# A helical minibinder on an arginine-rich surface

The starting design is an 80-residue helical minibinder that lies against a helix of its target, the UPF0102 protein Deipe_0630 from Deinococcales.

Starting design: NLKKELKKAEKDLKKHFKEDPKLRKKFKEYVKDIEKLSAKDIRKIIKELEKLEKKKKEPDKDLIIAIARLEVIEDILKKQ

Target: MKGADAEERTLAYLTGQGHQLLARNYRIRGGEIDLITRQGEVIVFVEVKHRTRVSYGSPLEGVSVRKILRLRRTALFYLLRTFGTDQLPCRFDVVAIAGPVCGGTLEHVENAF

Co-folded model of the target and the binder:
């Protein structure tokens, strides 16, 4: 479970990077996306990860192929339902926070998958 | 446009239709007469595709994408 504080810190970070929030905790029958933003013309689907302990791996560790495809399914639904098209520029990012939410490290991986 | 999205789903399922002629027949009939298409019909196709996807050793990208398109179509039809 991702904490609301990690999500809020991530949103604050992304806002500072020029993102505009479009949706949060977007859910459909088969999946959910933590944050959906727009940076310029690009729709950005964001997975927020929070680890209370510093780990050794990359922020992408533990993201399975099945999880990636469920995220893509949910993103496609969002684009078609919201904009009527799946032909918009988009990408998938991961933001990982390791340690305490406020004091922990934040890693942002653009185009993670 | 529902007809356009159905054709995209059909494209994604080309290989799967070769493996399941009954599914292909259902899909072709929906493209023929979109005005009679119901959300319940779409839900039945989605359920069949979900069963196929669960049987795969590896996640099947084309099935997953086709399901997402059909879910959008189902949602549109429920709101008509």
């Amino acid at each position: 479970m991702k904490g609301a504080d990690a999500e809020e810190r991530t949103l604050a970070y992304l806002t500072g990077q020029g993102h505009q929030l479009l949706a949060r905790n977007y859910r459909i029958r088969g999946g959910e996306i933590d944050l959906i933003t727009r940076q310029g013309e690009v729709i950005v689907f964001v997975e927020v990860k929070h680890r209370t302990r510093v780990s050794y791996g990359s922020p992408l560790e533990g993201v399975s192929v099945r999880k990636i495809l469920r995220l893509r399914r949910t993103a496609l639904f969002y684009l078609l339902r919201t904009f009527g098209t799946d032909q918009l520029p988009c990408r998938f990012d991961v933001v990982a926070i390791a340690g305490p939410v406020c004091g922990g490290t934040l890693e942002h991986v653009e185009n993670a998958f | 446009n529902l007809k356009k999205e159905l054709k995209k789903a059909e494209k994604d399922l080309k290989k799967h239709f070769k493996e399941d002629p009954k599914l292909r027949k259902k899909f072709k009939e929906y493209v023929k007469d979109i005005e009679k298409l119901s959300a319940k019909d779409i839900r039945k196709i989605i359920k069949e595709l979900e069963k196929l996807e669960k049987k795969k050793k590896e996640p099947d990208k084309d099935l997953i994408i086709a399901i997402a398109r059909l879910e959008v179509i189902e949602d549109i039809l429920k709101k008509q």

Binder helix 4 supplies most of the interface, with help from helix 3 and the loop between them. It covers the target's hydrophobic Leu69, Leu76, Phe77 and Leu80, which lie among the positive charges of Arg66, Arg72, Arg73 and Arg81. Target loops add Arg29 and Asp86.

All structures and binding changes here are computed predictions, unconfirmed by measurement. Each trial makes substitutions in the reference, the best binder so far, and is compared with it.

## Helix 4 and its hydrophobic face

Trial 1 changes Arg69 to Glu and Lys79 to Met, both in helix 4. Arg69 forms a salt bridge with target Asp86, while Lys79 sits near the like charge of target Arg81. With these installed, the design is predicted to be an inferior binder, and it cannot be placed reliably on the target. Setting Glu against Asp86 may cost more than removing the lysine's repulsion gains.

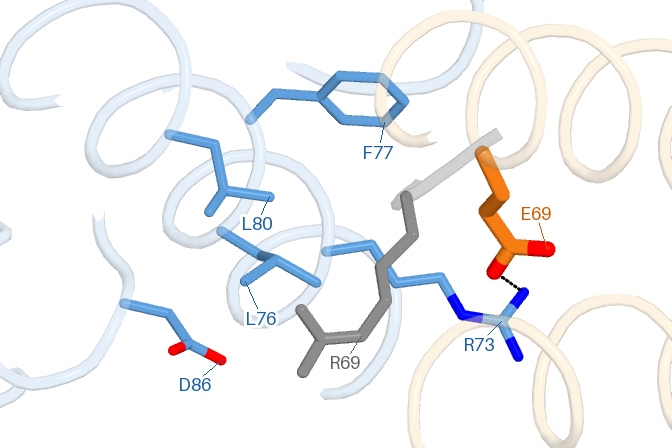
Arg69 to Glu, with the old side chain gray, the new one orange, and target residues including Leu76 and Asp86 blue. Dashes in these pictures mark polar contacts in a single prediction; a bond that most other predictions lack is treated as absent in the text.

Trial 2 changes Ala68 to Val and Glu71 to Ile. Ala68 nestles against target Arg73 and Leu76; Glu71 pairs with that arginine and touches target Phe77. The variant is predicted to be affinity-lowering, and no dependable binding mode emerges. Crowding at position 68 is plausible, though the lost charge may also contribute.

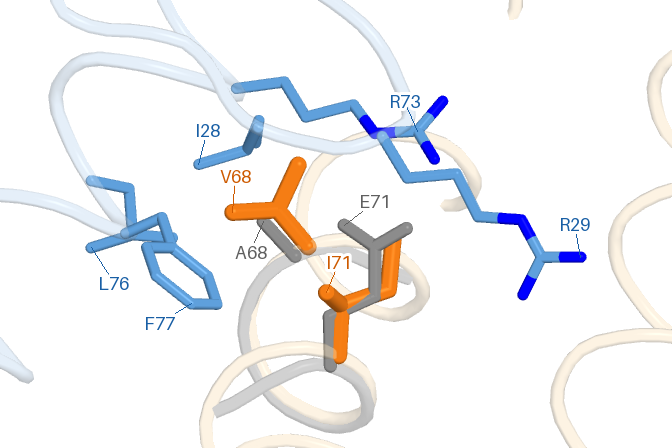
Ala68 to Val and Glu71 to Ile, overlaid on the earlier pose beside target Arg73, Leu76 and Phe77.

Trial 3 changes Lys61 to Glu and Ile65 to Asp, early in helix 4. Lys61 has no consistent partner, and Ile65 rests on target Leu76. The binder's modelled hold is about unchanged, so the starting design remains the reference. Both acids form salt bridges with target Arg72, and Glu61 also touches target Leu69. The new attraction may just offset the lost packing on Leu76.

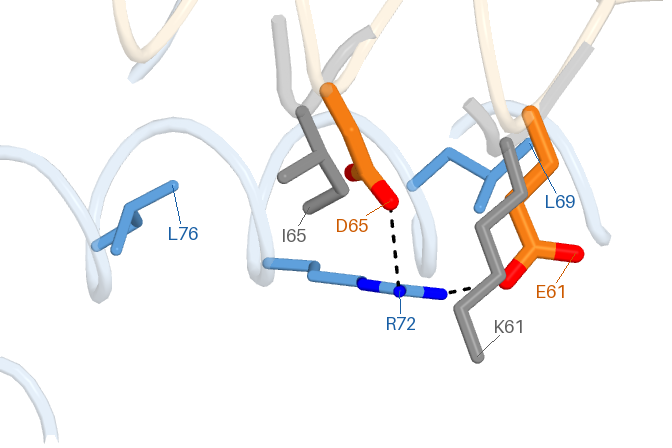
Lys61 to Glu and Ile65 to Asp with target Leu69, Arg72 and Leu76.

Trial 4 changes Ile64 to Thr and Val72 to Phe. Ile64 lies against target Leu69 and Arg73, and Val72 against target Phe77 and Leu80. Binding is expected to persist much as before. Both new residues keep those partners, Phe72 also reaches target Arg81, and binder Arg69 meets target Leu76. However, helix 3 loses contacts with target Arg29, Arg66 and Arg73, which may cancel the gains.

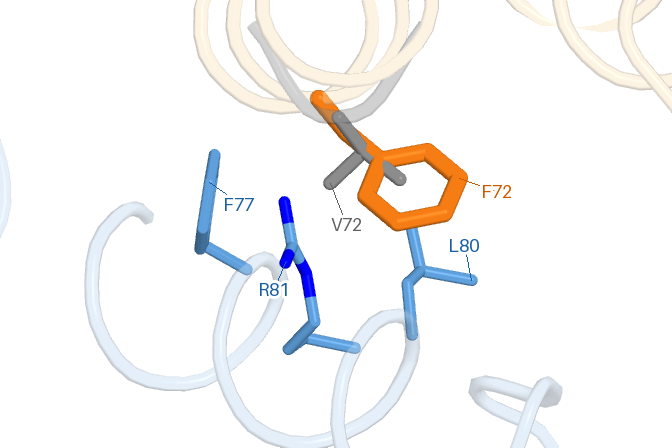
Val72 to Phe with target Phe77, Leu80 and Arg81.

## The charged side chains of helices 3 and 4

Trial 5 changes Glu53 to Asp in helix 3 and Ile67 to Asp in helix 4. Glu53 pairs with target Arg66, and Ile67 leans on target Arg73. With both substitutions, the complex is predicted to be less stable, and its geometry is uncertain. Arginine offers a hydrocarbon stem as well as a charge, so Arg73 may be better served by a nonpolar neighbour at position 67.

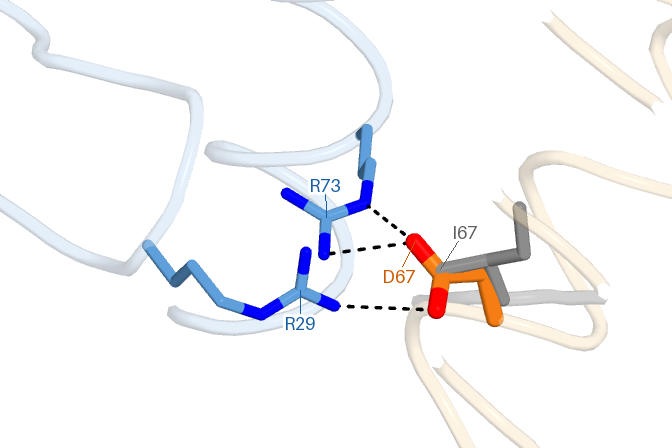
Ile67 to Asp with target Arg29 and Arg73.

Trial 6 changes Glu5 to Ala in helix 1 and Glu71 to Lys. Glu5 only grazes target Leu80, whereas Glu71 engages target Arg73 and Phe77. This pair is expected to make a poorer binder, with no well-defined placement. Lysine facing Arg73 probably turns attraction into repulsion, although its effect is not isolated.

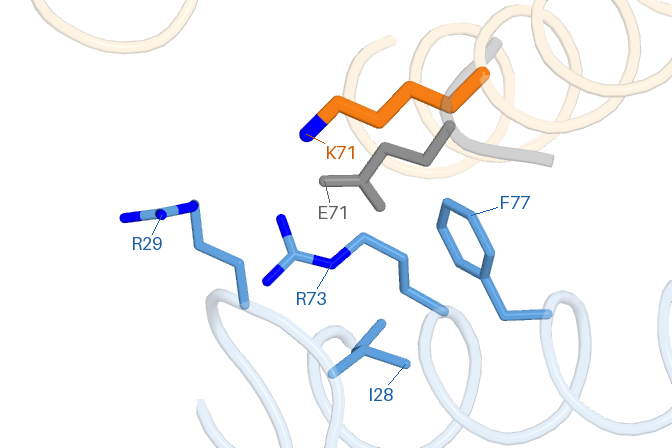
Glu71 to Lys with target Ile28, Arg29, Arg73 and Phe77.

Trial 7 changes Glu50 to Gln in helix 3 and Asp75 to Tyr in helix 4. Glu50 pairs with target Arg73; Asp75 pairs with target Arg81 and touches target Phe77. The computation classes the variant as affinity-lowering and leaves its contacts unresolved. Neutralizing these acids presumably weakens attraction to the positive surface.

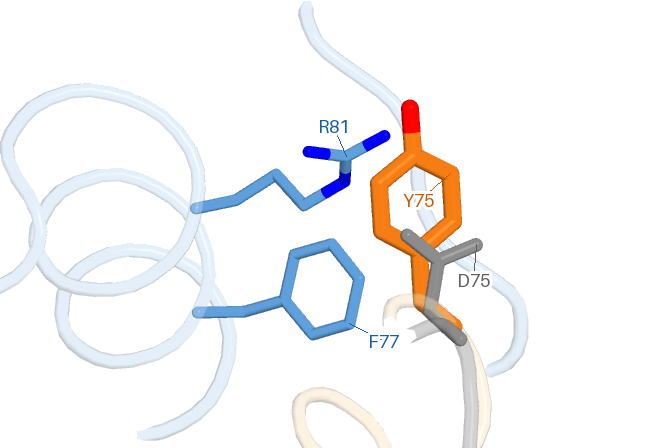
Asp75 to Tyr, overlaid on the earlier pose beside target Phe77 and Arg81.

Trial 8 changes Arg69 to Glu and Glu71 to Asp, altering the salt-bridge partners of target Asp86 and Arg73, respectively. Contact with the target is predicted to weaken, and no trustworthy arrangement is found. Glu69 also appears in trial 1, which casts suspicion on repulsion from Asp86.

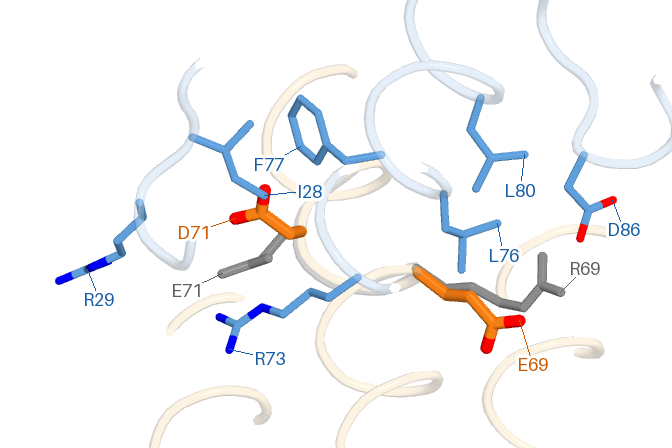
Arg69 to Glu and Glu71 to Asp, overlaid on the earlier pose near target Arg73, Phe77 and Asp86.

Trial 9 changes Glu53 to Gln and Glu71 to Tyr, replacing acids that pair with target Arg66 and Arg73. Binding is expected to stay about the same. The binder shifts, putting Gln53 on target Val65 and Tyr71 on target Arg73, while binder Glu50 loses its salt bridge. Binder Ile64 and Ile65 gain contacts with target Ile68 and Arg72, respectively, so fresh packing may compensate for the missing charge pairs.

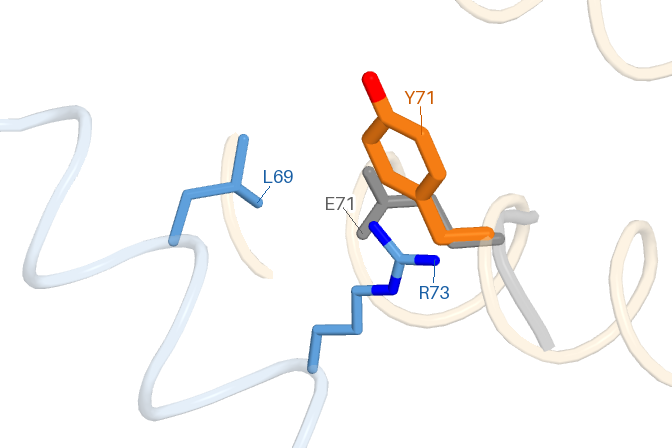
Glu71 to Tyr with target Leu69 and Arg73, the old binder overlaid on the new pose.

Trial 10 changes Arg43 to Glu in helix 3 and Lys79 to Arg. Arg43 touches target Arg29 despite their like charges, and Lys79 lies near target Arg81. The modelled complex is about as stable as before. Glu43 finds no lasting partner, and Arg79 still faces a positive charge. Relief of repulsion at position 43 may be balanced by lost packing.

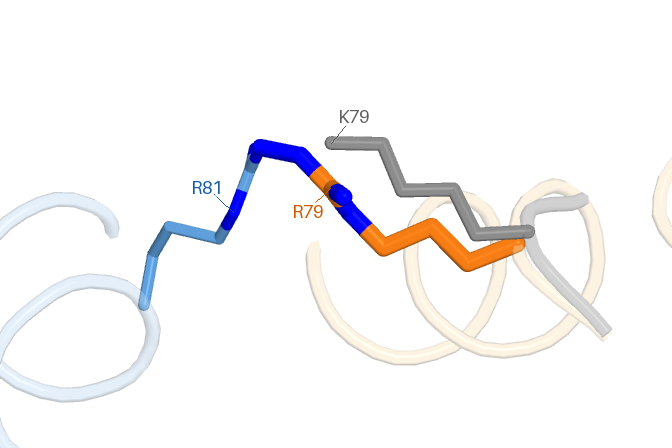
Lys79 to Arg with target Arg81.

## Around target Arg72 and Arg73

Trial 11 changes Ile67 to Leu and Glu71 to Asp, still in the starting design. Both old residues contact target Arg73, and Glu71 also touches target Phe77. With these installed, the design is predicted to be a far superior binder, and it becomes the reference. Leu67 and Asp71 keep the same partners, salt bridge included, while binder Glu53 and Pro59 lose contact with target Arg66 and Val65, respectively. The contacts alone do not explain so large a gain; perhaps the reshaped pair fits around Arg73 more comfortably.

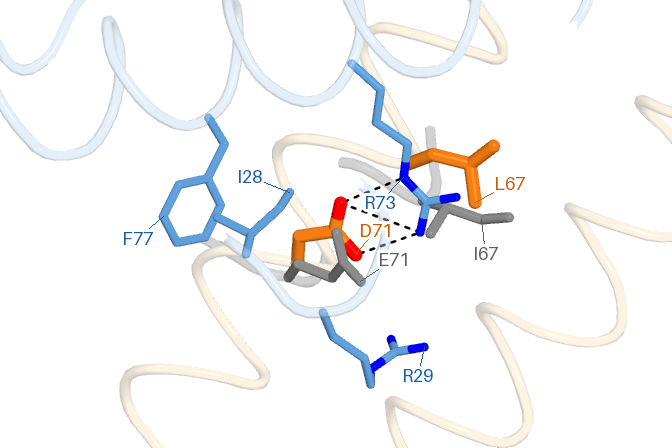
Ile67 to Leu and Glu71 to Asp with target Ile28, Arg29, Arg73 and Phe77.

Trial 12 applies Lys61 to Glu and Ile65 to Asp to this reference. Again Lys61 lacks a regular partner and Ile65 touches target Leu76. The variant is predicted to be affinity-enhancing and becomes the reference, now carrying four substitutions. Both acids pair with target Arg72, and Asp65 keeps the Leu76 contact that it lacks in trial 3. Binder Glu50 also replaces binder Glu74 as the partner of target Arg29. Gaining salt bridges without giving up packing may explain why the same substitutions fare differently in this background.

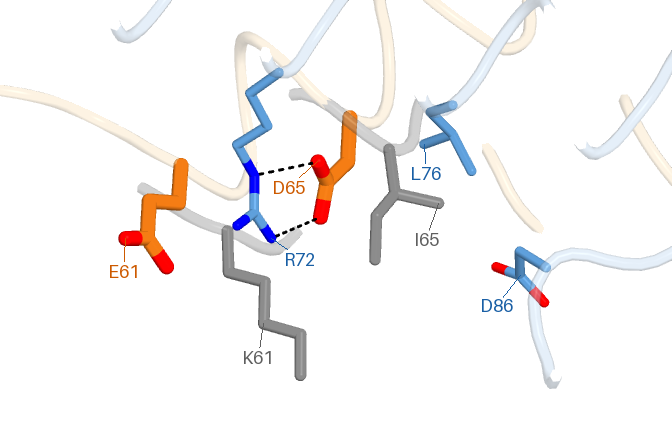
Lys61 to Glu and Ile65 to Asp with target Arg72, Leu76 and Asp86.

Trial 13 changes Glu5 to Leu and Arg69 to Tyr. Glu5 brushes target Leu80, and Arg69 pairs with target Asp86. The binder's predicted hold is far weaker. It adopts a different pose, with Tyr69 on target Arg73 and Leu5 just reaching target Leu76. Together with trials 1 and 8, this suggests that the bridge to Asp86 helps position the binder, though Arg69 is never changed alone.

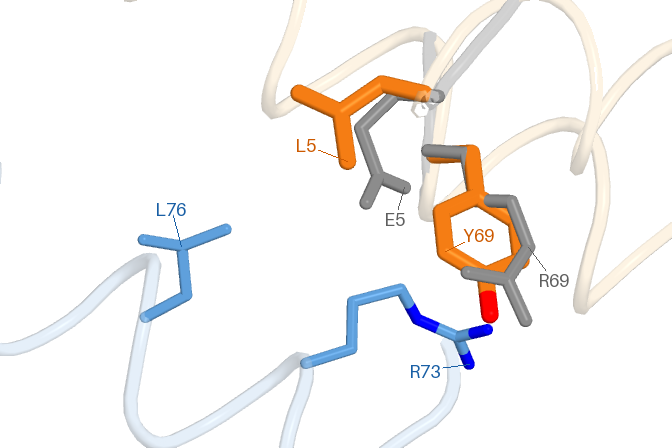
Glu5 to Leu and Arg69 to Tyr with target Arg73 and Leu76, the old binder overlaid on the new pose.

## The middle of helix 4 and its neighbours

Trial 14 changes Ile64 to Val and Ala68 to Leu. Ile64 now touches target Leu69, Arg72 and Arg73, while Ala68 sits against target Arg73 and Leu76. Binding is expected to weaken greatly, and the model cannot settle on a placement. As with valine in trial 2, a larger residue at position 68 may hold the helices apart; trimming Ile64 could also cost packing.

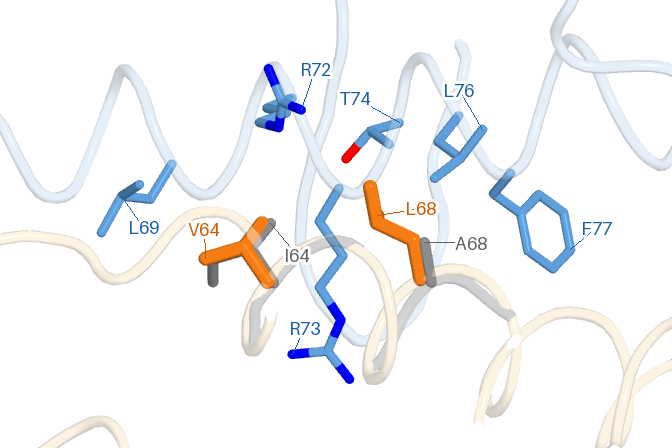
Ile64 to Val and Ala68 to Leu, overlaid on the earlier pose near target Leu69, Arg73 and Leu76.

Trial 15 changes Glu50 to Asp and Leu67 to Asp. Glu50 bridges target Arg29 and Arg73, and Leu67 lies along the latter. The complex is predicted to be far less stable. In a shifted pose, Asp67 pairs with both arginines, Asp50 keeps only Arg29, and binder Arg43, Pro59 and Ile64 each lose some packing. The new salt bridges apparently cannot repay these losses, consistent with the nonpolar preference suggested by trial 5.

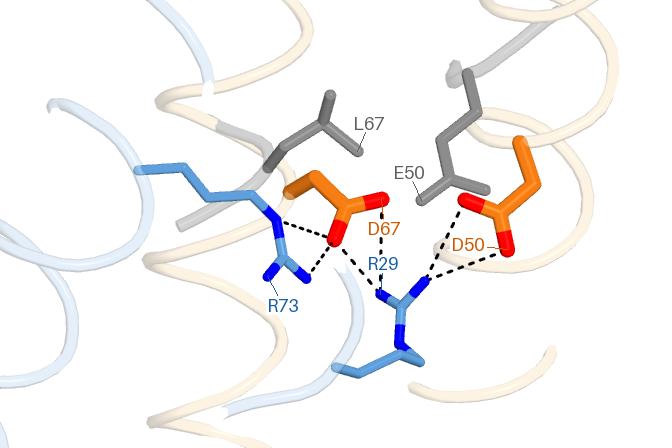
Glu50 to Asp and Leu67 to Asp with target Arg29 and Arg73.

Trial 16 changes Glu5 to Ser and Leu67 to Ile. Glu5 skims target Leu80, and Leu67 rests on target Arg73. The result is predicted to be a roughly equivalent binder, and the reference stays. Ser5 makes no persistent contact, while Ile67 still covers Arg73. Either isomer seems acceptable, which points to Asp71 as the main contributor in trial 11, provided Ser5 has little effect.

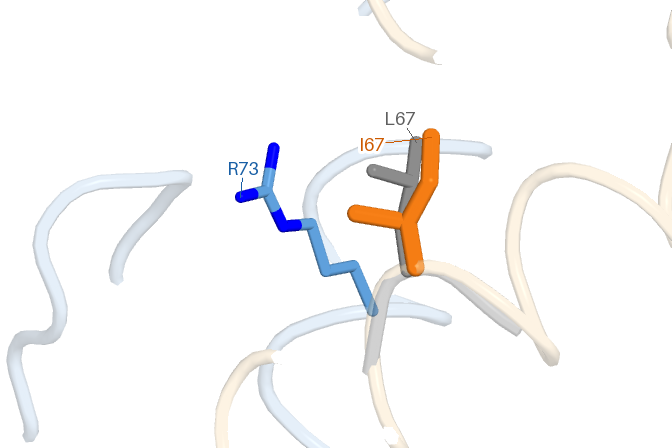
Leu67 to Ile with target Arg73.

Trial 17 changes Asp65 to Asn and Asp71 to Thr. These acids pair with target Arg72 and Arg73 and touch target Leu76 and Phe77, respectively. The binder's computed hold is much weaker. The pose shifts, leaving Asn65 with a hydrogen bond to Arg72 and Thr71 simply resting on Arg73. Because the replacements are close to aspartate in size, losing both charges is a likely cause.

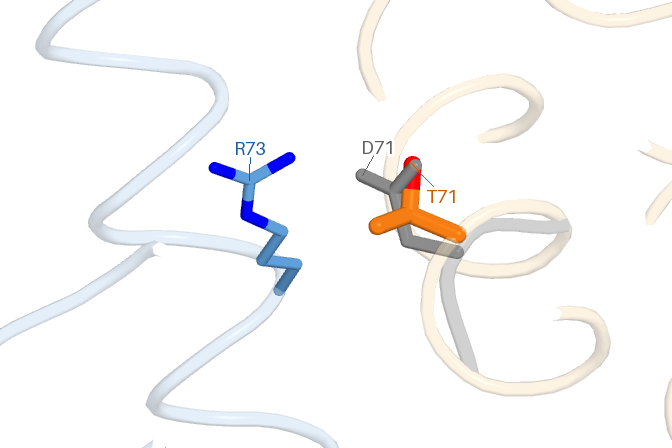
Asp71 to Thr with target Arg73, the old binder overlaid on the new pose.

Trial 18 changes Ile64 to Glu and Ala68 to Glu. Between them, the old residues cover target Leu69, Arg72, Arg73 and Leu76. Contact with the target is predicted to weaken sharply, with no reliable bound structure. Despite the nearby arginines, burying carboxylates against leucines is probably costly, and Glu68 may also be too large.

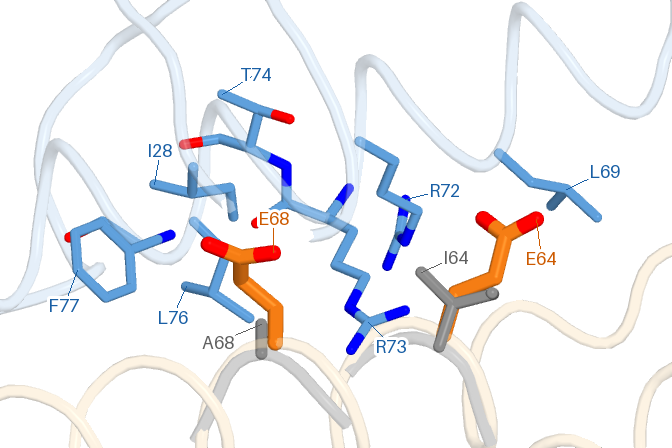
Ile64 to Glu and Ala68 to Glu, overlaid on the earlier pose near target Leu69, Arg72, Arg73 and Leu76.

## The interface as a whole

The best design comes from trial 12 and is predicted to bind far better than the start. It carries Lys61 to Glu, Ile65 to Asp, Ile67 to Leu and Glu71 to Asp.

Final design: NLKKELKKAEKDLKKHFKEDPKLRKKFKEYVKDIEKLSAKDIRKIIKELEKLEKKKKEPDEDLIDALARLDVIEDILKKQ

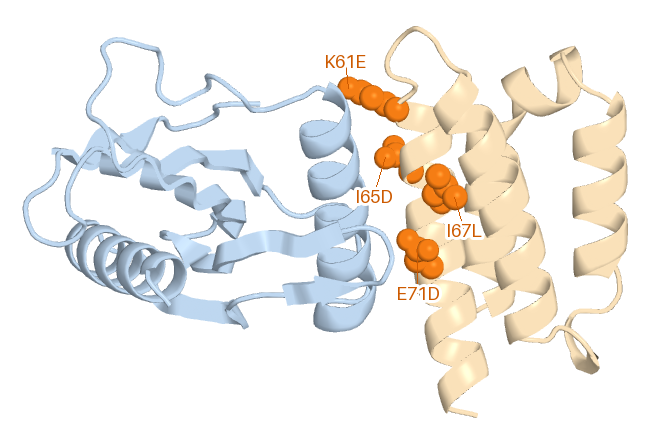
The final complex, with the target pale blue, the binder pale orange and the substituted side chains as orange spheres.

The predictions favor a compact nonpolar centre on binder helix 4: Ile64 against target Leu69, Leu or Ile at position 67 along target Arg73, a small Ala68 against target Leu76, and a hydrophobic residue at position 72 over target Phe77 and Leu80.

Around that centre, they favor complementary charges. Binder Glu61 and Asp65 meet target Arg72, binder Glu50 and the short Asp71 meet target Arg73, and binder Asp75 meets target Arg81. Binder Arg69 supplies a positive partner for target Asp86.

Because the substitutions come in pairs, these assignments remain inferences. The predictions argue against enlarging position 68, placing acids at positions 64, 67 or 68, replacing Arg69, or neutralizing Asp65 and Asp71 together, or Glu50 and Asp75 together. On this arginine-rich surface, added negative charge is expected to help where it leaves the packing intact.